Interviewer: How does a nanobody grip a surface where greasy side chains sit right beside acidic ones? That is the problem posed by this site on a tetratricopeptide repeat protein from Vibrio.

The target sequence is: MDNVEFHLAKAVIHYLSEEYADAESIFEKLSSDGNLEGRYHLASMHILSLTSKSSVRKGIELYQSAAESGHVNSQVELGNIYYEDIYRRPNLKKAKHWFARSPHIMINI

The starting nanobody is: QVQLVESGGGLVQAGDSLRLACAASGITFSKYLMGWFRQAPGKEREYIARISPKGDITYYADSVKGRYTISRDNAKNTAYLQMNSLKPEDTANYYCAAVSVDFGAINVGRYDYWGQGTQVTVSS

A model of the two together, with the target as the first chain:
């Protein structure tokens, strides 16, 4: 827990300094270790195209994995992506599925 | 107040080039990912291109790859879309959009701001 919190803080410092490759490396390690918050942030970096490794497909896959494990913000973002589909075709069935599973959503829907 | 204002649209012939600009105000432009979209009459809005906040990473839809180039000038708070080898099927209203890359931003799967659009018409 302390090590996870320390690594998250380091990644955020890199991110705020626009050192995106370094932030990405830390979030990748956290994600591979099963940390859902790290996976969520890594997915967001892929969607926002912040590094040369960024990929919308990978971002969606990471959100999917975290959302299936109950990570609420990942469920919301996956719903947003399928609802708006600014990166691919809309899929309202999938959007409704993920919004419905999020206990804290619907503020913006 | 945030404004995105597209310009550079018009009527051109097939094979011509056009350069669109998207002038931004009311945001810290270097903190935004910029995108271009288009919508032809009777069709869904189509993603075209996006560019990272620093301008070093770009993505293109297959329909325009090799013909369109997205760029940005952060000193002028402006994003650009260079469109070459235009075809009649490129006829559409073209929109720029912006999403914040600030840490902790939510709803990153949607763009925060949209322009009003600029019409491009390509006659054969």
């Amino acid at each position: 827990m302390d090590n996870v919190e320390f690594h998250l803080a380091k990644a955020v410092i890199h991110y705020l300094s626009e050192e995106y490759a370094d932030a990405e490396s830390i979030f990748e390690k956290l994600s591979s270790d099963g940390n859902l918050e790290g996976r969520y942030h890594l997915a967001s970096m892929h969607i926002l195209s912040l590094t040369s490794k960024s990929s919308v497909r990978k971002g969606i896959e990471l959100y999917q994995s975290a959302a299936e494990s109950g990570h609420v913000n990942s469920q919301v973002e996956l719903g947003n992506i399928y609802y708006e589909d600014i990166y691919r075709r809309p899929n309202l069935k999938k959007a409704k599925h993920w919004f419905a599973r999020s206990p804290h959503i619907m503020i913006n829907i | 107040q945030v404004q995105l204002v597209e310009s550079g649209g018009g009527l051109v012939q097939a094979g011509d080039s056009l350069r669109l600009a998207c002038a931004a105000s009311g945001i810290t432009f270097s903190k935004y990912l910029m995108g271009w979209f288009r919508q032809a009459p009777g069709k869904e809005r189509e993603y075209i291109a996006r560019i990272s906040p620093k301008g070093d990473i770009t993505y293109y839809a297959d329909s325009v790859k090799g013909r369109y180039t997205i760029s940005r000038d952060n000193a002028k708070n402006t994003a650009y879309l260079q469109m070459n080898s235009l075809k009649p099927e490129d006829t559409a209203n073209y929109y720029c959009a912006a999403v914040s890359v600030d840490f902790g931003a939510i709803n990153v799967g949607r763009y925060d701001y949209w322009g009003q659009g600029t019409q491009v018409t390509v006659s054969s």

Designer: It has to cover the nonpolar patches without stranding the polar groups. In the starting model, CDR3 lies against the target's helices, while CDR2 and the framework meet its loops. All the structures and outcomes here are computed, and none has been measured. Residues are numbered sequentially along each chain, not by an antibody scheme.

Interviewer: What happens with R50K/I57M/R110L in the nanobody?

Designer: It ranks far lower than the start, and no reliable complex emerges. In CDR2, R50 hydrogen-bonds to target S49 and I57 rests on target S49 and T51. In CDR3, R110 forms a salt bridge with target E84. Leucine cannot pair with an acid, which may matter, but the three mutations share the blame.

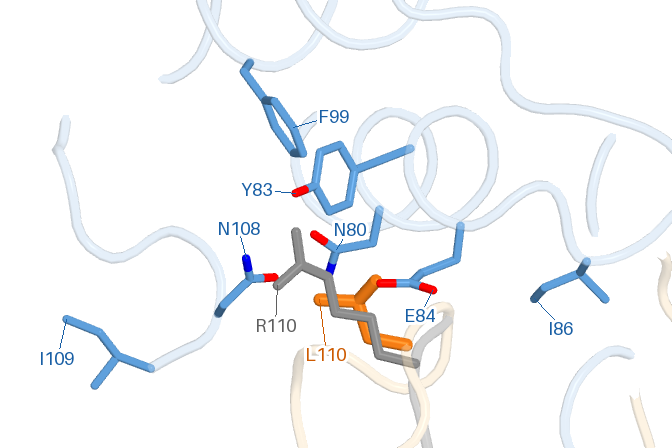
R110L is shown near target N80, E84 and I86, with the old side chain gray, the new one orange and target residues blue. Throughout, dashed lines are the polar contacts of just the one model drawn; the text counts only contacts that most of the models share.

Interviewer: And G109F, in CDR3?

Designer: The ranking is essentially unchanged, so the start remains the running best. The glycine's backbone hydrogen-bonds to target E77. Phenylalanine gives that up and lies against target I47, I60, I81 and Y87, while binder K31 loses its salt bridge to target E18. The gains and losses may cancel.

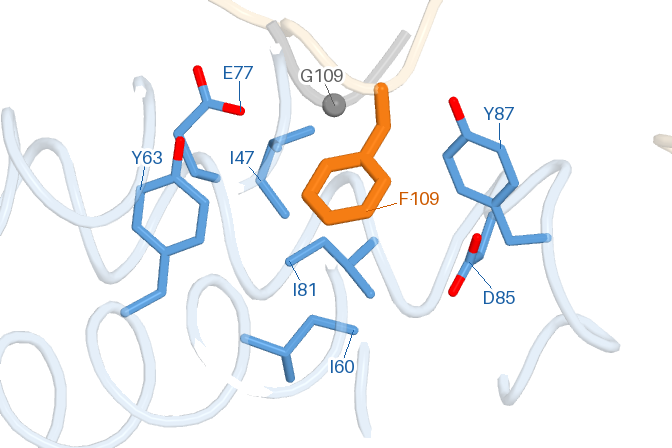
G109F is shown with target I47, I60, E77, I81 and Y87.

Interviewer: What about N107E/V108I, in the same loop?

Designer: Predicted affinity holds about level, and neither mutation is kept. Both positions still hydrogen-bond to target E77 through the backbone. Glutamate drops the asparagine's bond to target N80, while isoleucine covers target S44 and L48 as valine does. The backbone bonds may matter more here than the exact side chains.

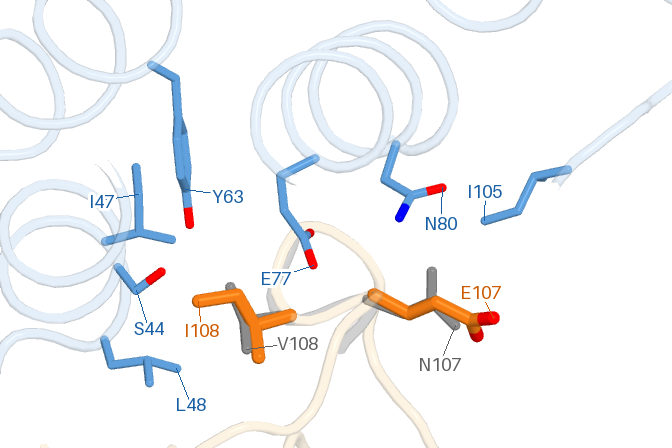
N107E/V108I is shown with target S44, L48, E77 and N80.

Interviewer: How does S100W/N107H/V108P fare, all within CDR3?

Designer: The calculation strongly disfavors it and finds no convincing placement. Binder S100 only grazes target L48, but N107 and V108 both bond to target E77. Proline has no amide hydrogen to donate, so it could disrupt that arrangement, though the two new rings may also contribute.

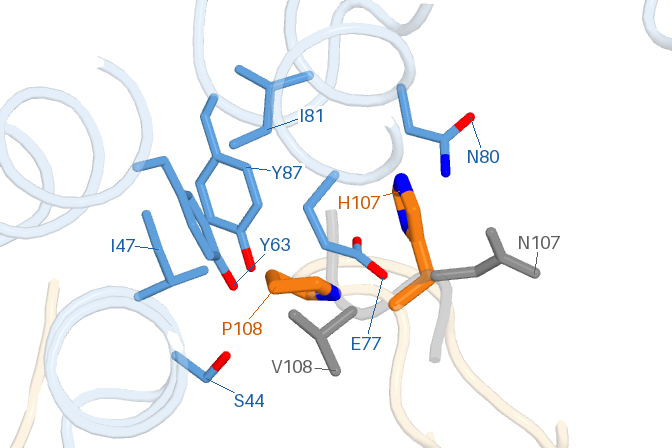
N107H/V108P is shown with target S44, I47, E77 and N80.

Interviewer: And V108K/R110Y?

Designer: This mutant ranks lower. Lysine keeps the valine's contacts but brings a charge beside the target's nonpolar L48. Tyrosine still lies against target N80 and E84, without the arginine's salt bridge. Either change could account for the drop.

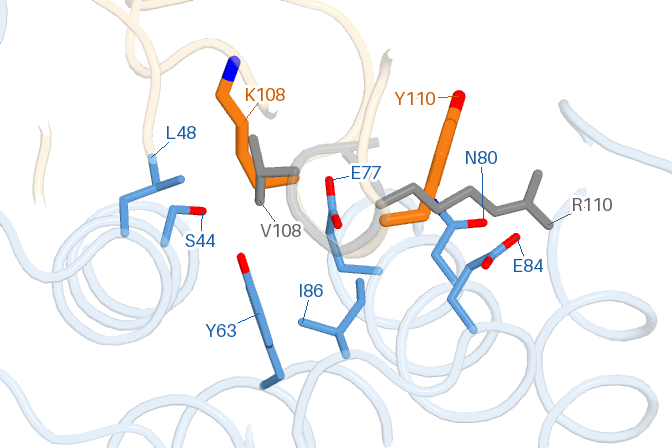
V108K/R110Y is shown with target S44, L48, N80 and E84.

Interviewer: What does S52G/Y111I do, pairing CDR2 with CDR3?

Designer: Predicted affinity rises, and this becomes the running best. Binder position 52 only brushes target S49, whether serine or glycine, and isoleucine takes over the tyrosine's contact with target I86. Binder R50 even loses its packing against target Y87. The contacts do not explain the gain, and both mutations are carried forward.

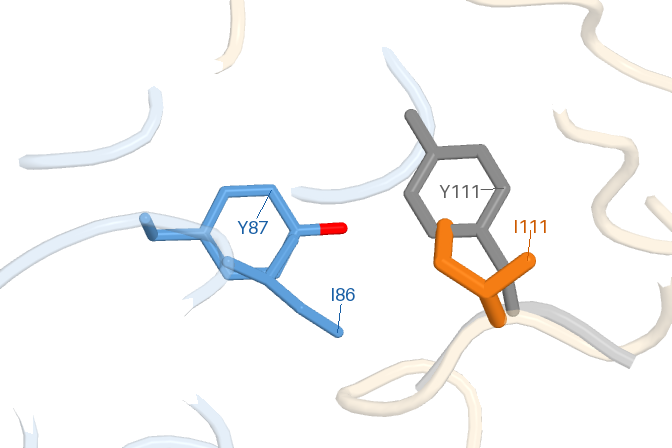
Y111I is shown with target I86 and Y87.

Interviewer: From there, what about G52S/I57L/S100Y?

Designer: It ranks below the running best. The restored serine stays at the edge of target S49, and leucine meets target T51 and S52 just as isoleucine now does. Y100 hardly reaches target L48, and neighboring binder V99 loses its packing there. Poorer coverage of that leucine is one possible cost.

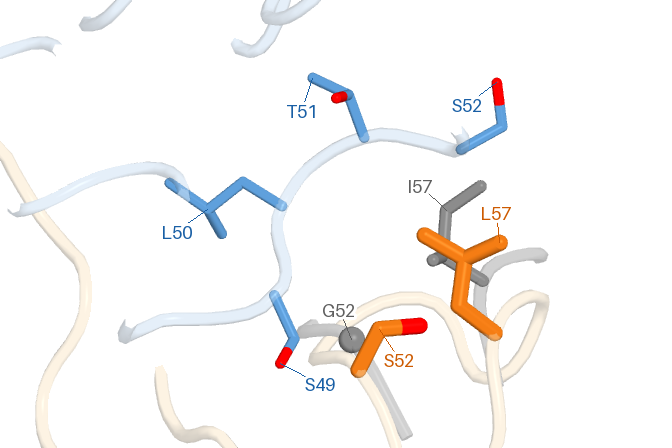
G52S/I57L is shown with target S49, L50, T51 and S52.

Interviewer: And L33S/F103Y, in CDR1 and CDR3?

Designer: Predicted affinity falls steeply. Binder L33 sits against target L48 and S49, and serine trades that for a hydrogen bond to the L48 backbone. F103 nestles among target V12, Y15, F27 and H41, whereas tyrosine leaves F27 and touches L16. Both mutations add a hydroxyl to largely nonpolar surroundings, which may be costly.

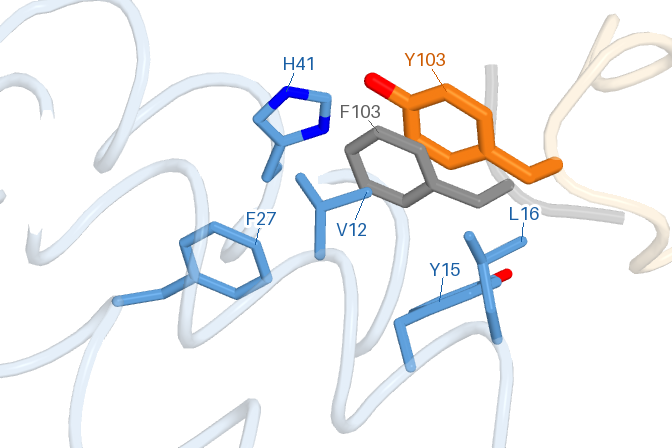
F103Y is shown with target V12, Y15, L16, F27 and H41.

Interviewer: How does V101D/I111V come out?

Designer: Far lower in the ranking, with no dependable pose. Binder V101 covers target L48 and L50 while its backbone bonds to target Y15. I suspect the cost of burying aspartate against those leucines, although shortening I111 could also loosen its contact with target I86.

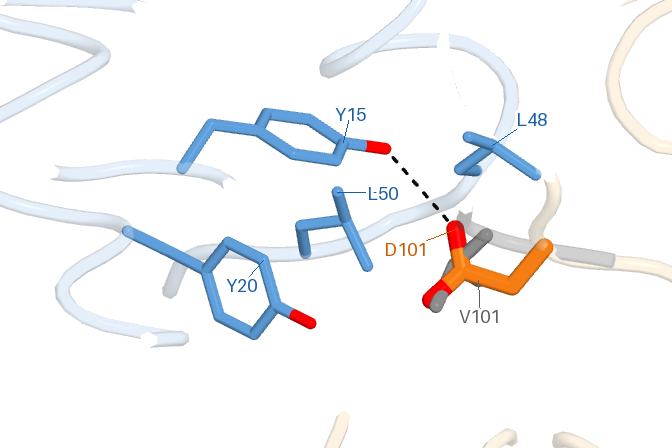
V101D is shown with target Y15, Y20, L48 and L50.

Interviewer: What about L33F/G52D/V101A, across all three CDRs?

Designer: This is heavily disfavored by the calculation, which cannot settle on a complex. Alanine offers target L48 and L50 less surface than valine, phenylalanine may crowd target L48 and S49, and aspartate adds a charge near S49. Their effects cannot be separated.

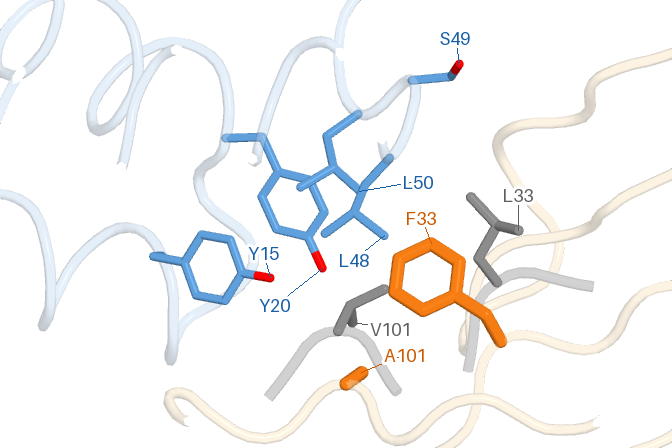
L33F/V101A is shown with target Y15, L48, S49 and L50.

Interviewer: And V99I/N107L, back in CDR3?

Designer: Predicted affinity falls. Binder V99 rests on target L48, but isoleucine only skims it, along with I86 and Y87. L107 keeps the backbone bond to target E77 and touches N80 without hydrogen-bonding to it. Binder R110 also loses its contacts with target N80 and E84, salt bridge included, so the disturbance seems to spread along the loop.

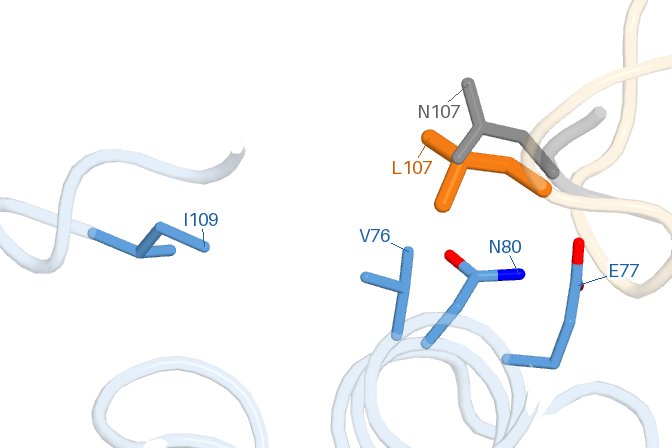
N107L is shown with target V76, E77 and N80.

Interviewer: What happens with L33R/I57L/S100Y?

Designer: It ranks higher and takes over as the running best, with all three mutations kept. Arginine still lies against target L48, as leucine does, and adds hydrogen bonds to the target's I47 backbone and Y87. Its long stem and polar tip seem suited to this mixed surface. L57 adds target L50 to its contacts, and binder F103 gains target L16. Y100 remains marginal, and V99 again lets go of target L48.

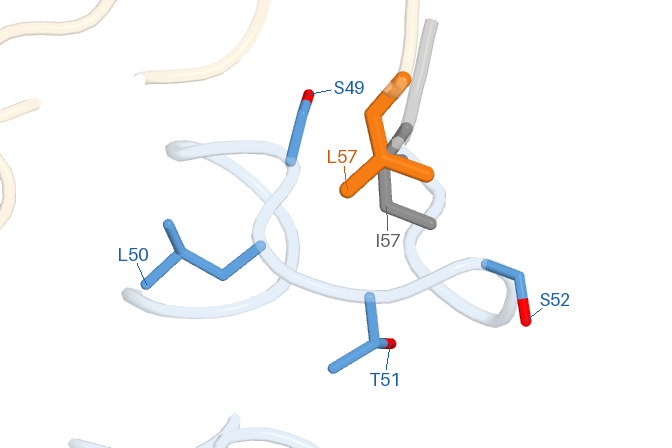
I57L is shown with target S49, L50, T51 and S52.

Interviewer: What does R33L do on its own?

Designer: The ranking plunges, and the complex is no longer placed with confidence. Leucine cannot make the arginine's hydrogen bonds to target I47 and Y87. This isolates R33 as important in this background and suggests that I57L/S100Y brings no benefit without it. Earlier designs tolerate leucine here, so context matters.

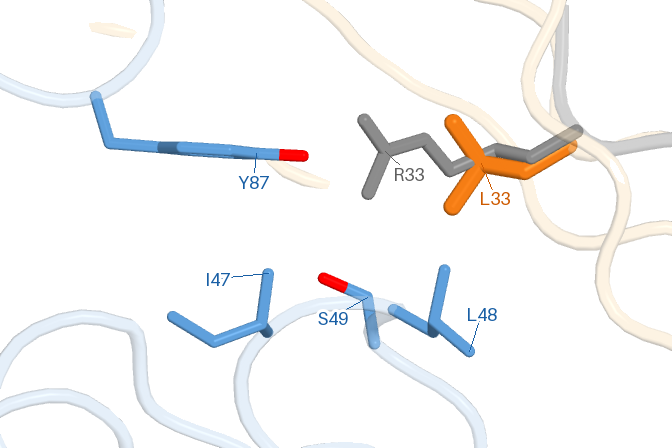
R33L is shown with target I47, L48, S49 and Y87.

Interviewer: And L57M alone, in CDR2?

Designer: The calculation favors it, making it the running best. Methionine touches the same target residues as leucine: L50, T51 and S52. Its flexible, unbranched chain may fit that loop more closely, though the contacts show no difference. M57 also appears in the first mutant, a reminder that a poorly ranked combination can contain a residue that helps in another setting.

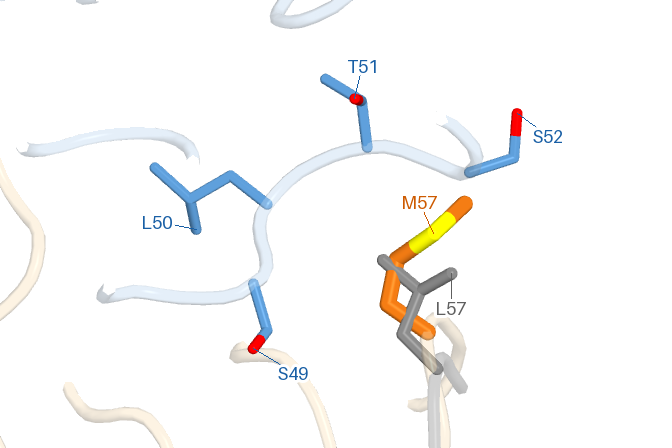
L57M is shown with target S49, L50, T51 and S52.

Interviewer: What about N107R?

Designer: Predicted affinity falls sharply, and no trustworthy pose remains. The asparagine hydrogen-bonds to target N80 and, through its backbone, to E77. Arginine might look attractive beside an acid, but it may be too long for this spot. Since glutamate is tolerated in an earlier mutant, losing the N80 bond is unlikely to be the whole explanation.

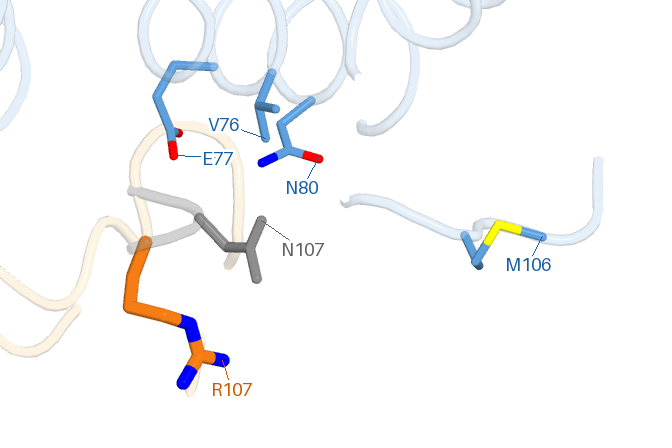
N107R is shown with target V76, E77 and N80.

Interviewer: And G109K/R110Y?

Designer: It ranks far lower, again without a credible complex. In the running best, G109 bonds to target E77, while R110 hydrogen-bonds to target N80 and pairs with E84. Tyrosine removes that charge pairing, and lysine may put a charge into the nonpolar space that phenylalanine reaches from position 109. Neither is tested alone.

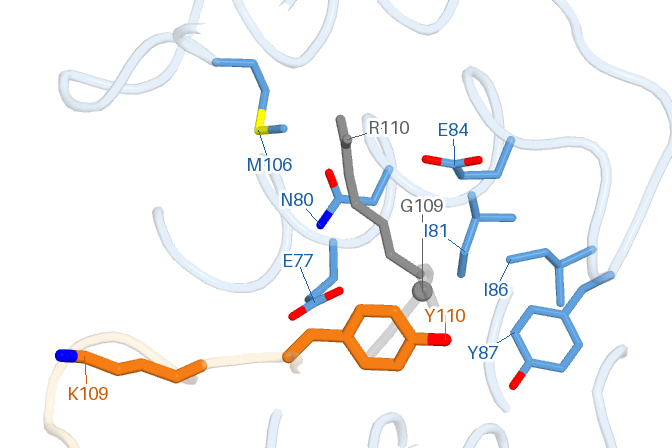
G109K/R110Y is laid onto the earlier design's pose, with target E77, N80, I81, E84 and Y87.

Interviewer: Which design comes out best overall?

Designer: The one produced by L57M. Relative to the start it carries L33R/S52G/I57M/S100Y/Y111I, ranks far higher and has a confidently predicted interface.

Its sequence is: QVQLVESGGGLVQAGDSLRLACAASGITFSKYRMGWFRQAPGKEREYIARIGPKGDMTYYADSVKGRYTISRDNAKNTAYLQMNSLKPEDTANYYCAAVYVDFGAINVGRIDYWGQGTQVTVSS

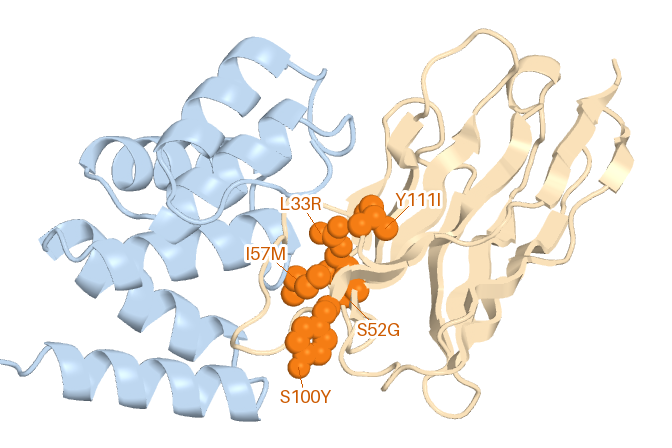
The whole final complex is shown with the target pale blue, the binder pale orange and the side chains that differ from the start as orange spheres.

Interviewer: So what does this target want from a binder?

Designer: The predictions favor nonpolar cover with well-placed polar anchors. Binder V101 and V108 cover the target's patch of I47, L48 and L50, and F103 sits among target V12, Y15, L16 and H41. Framework F37 and Y47 join I111 around target I86. The clearest single preferences, both over leucine, are methionine at binder position 57 and arginine at 33, where it combines packing with hydrogen bonds.

On the polar side, the models favor keeping the backbone of binder residues 107 to 109 against target E77, with R110 paired to E84. Binder R50 and K54 add hydrogen bonds to target S49 and the E18 backbone. Avoid arginine at binder position 107. On weaker evidence, from combined mutations, also avoid replacing R110, shrinking or charging V101, adding a hydroxyl to F103, or putting proline or lysine at 108.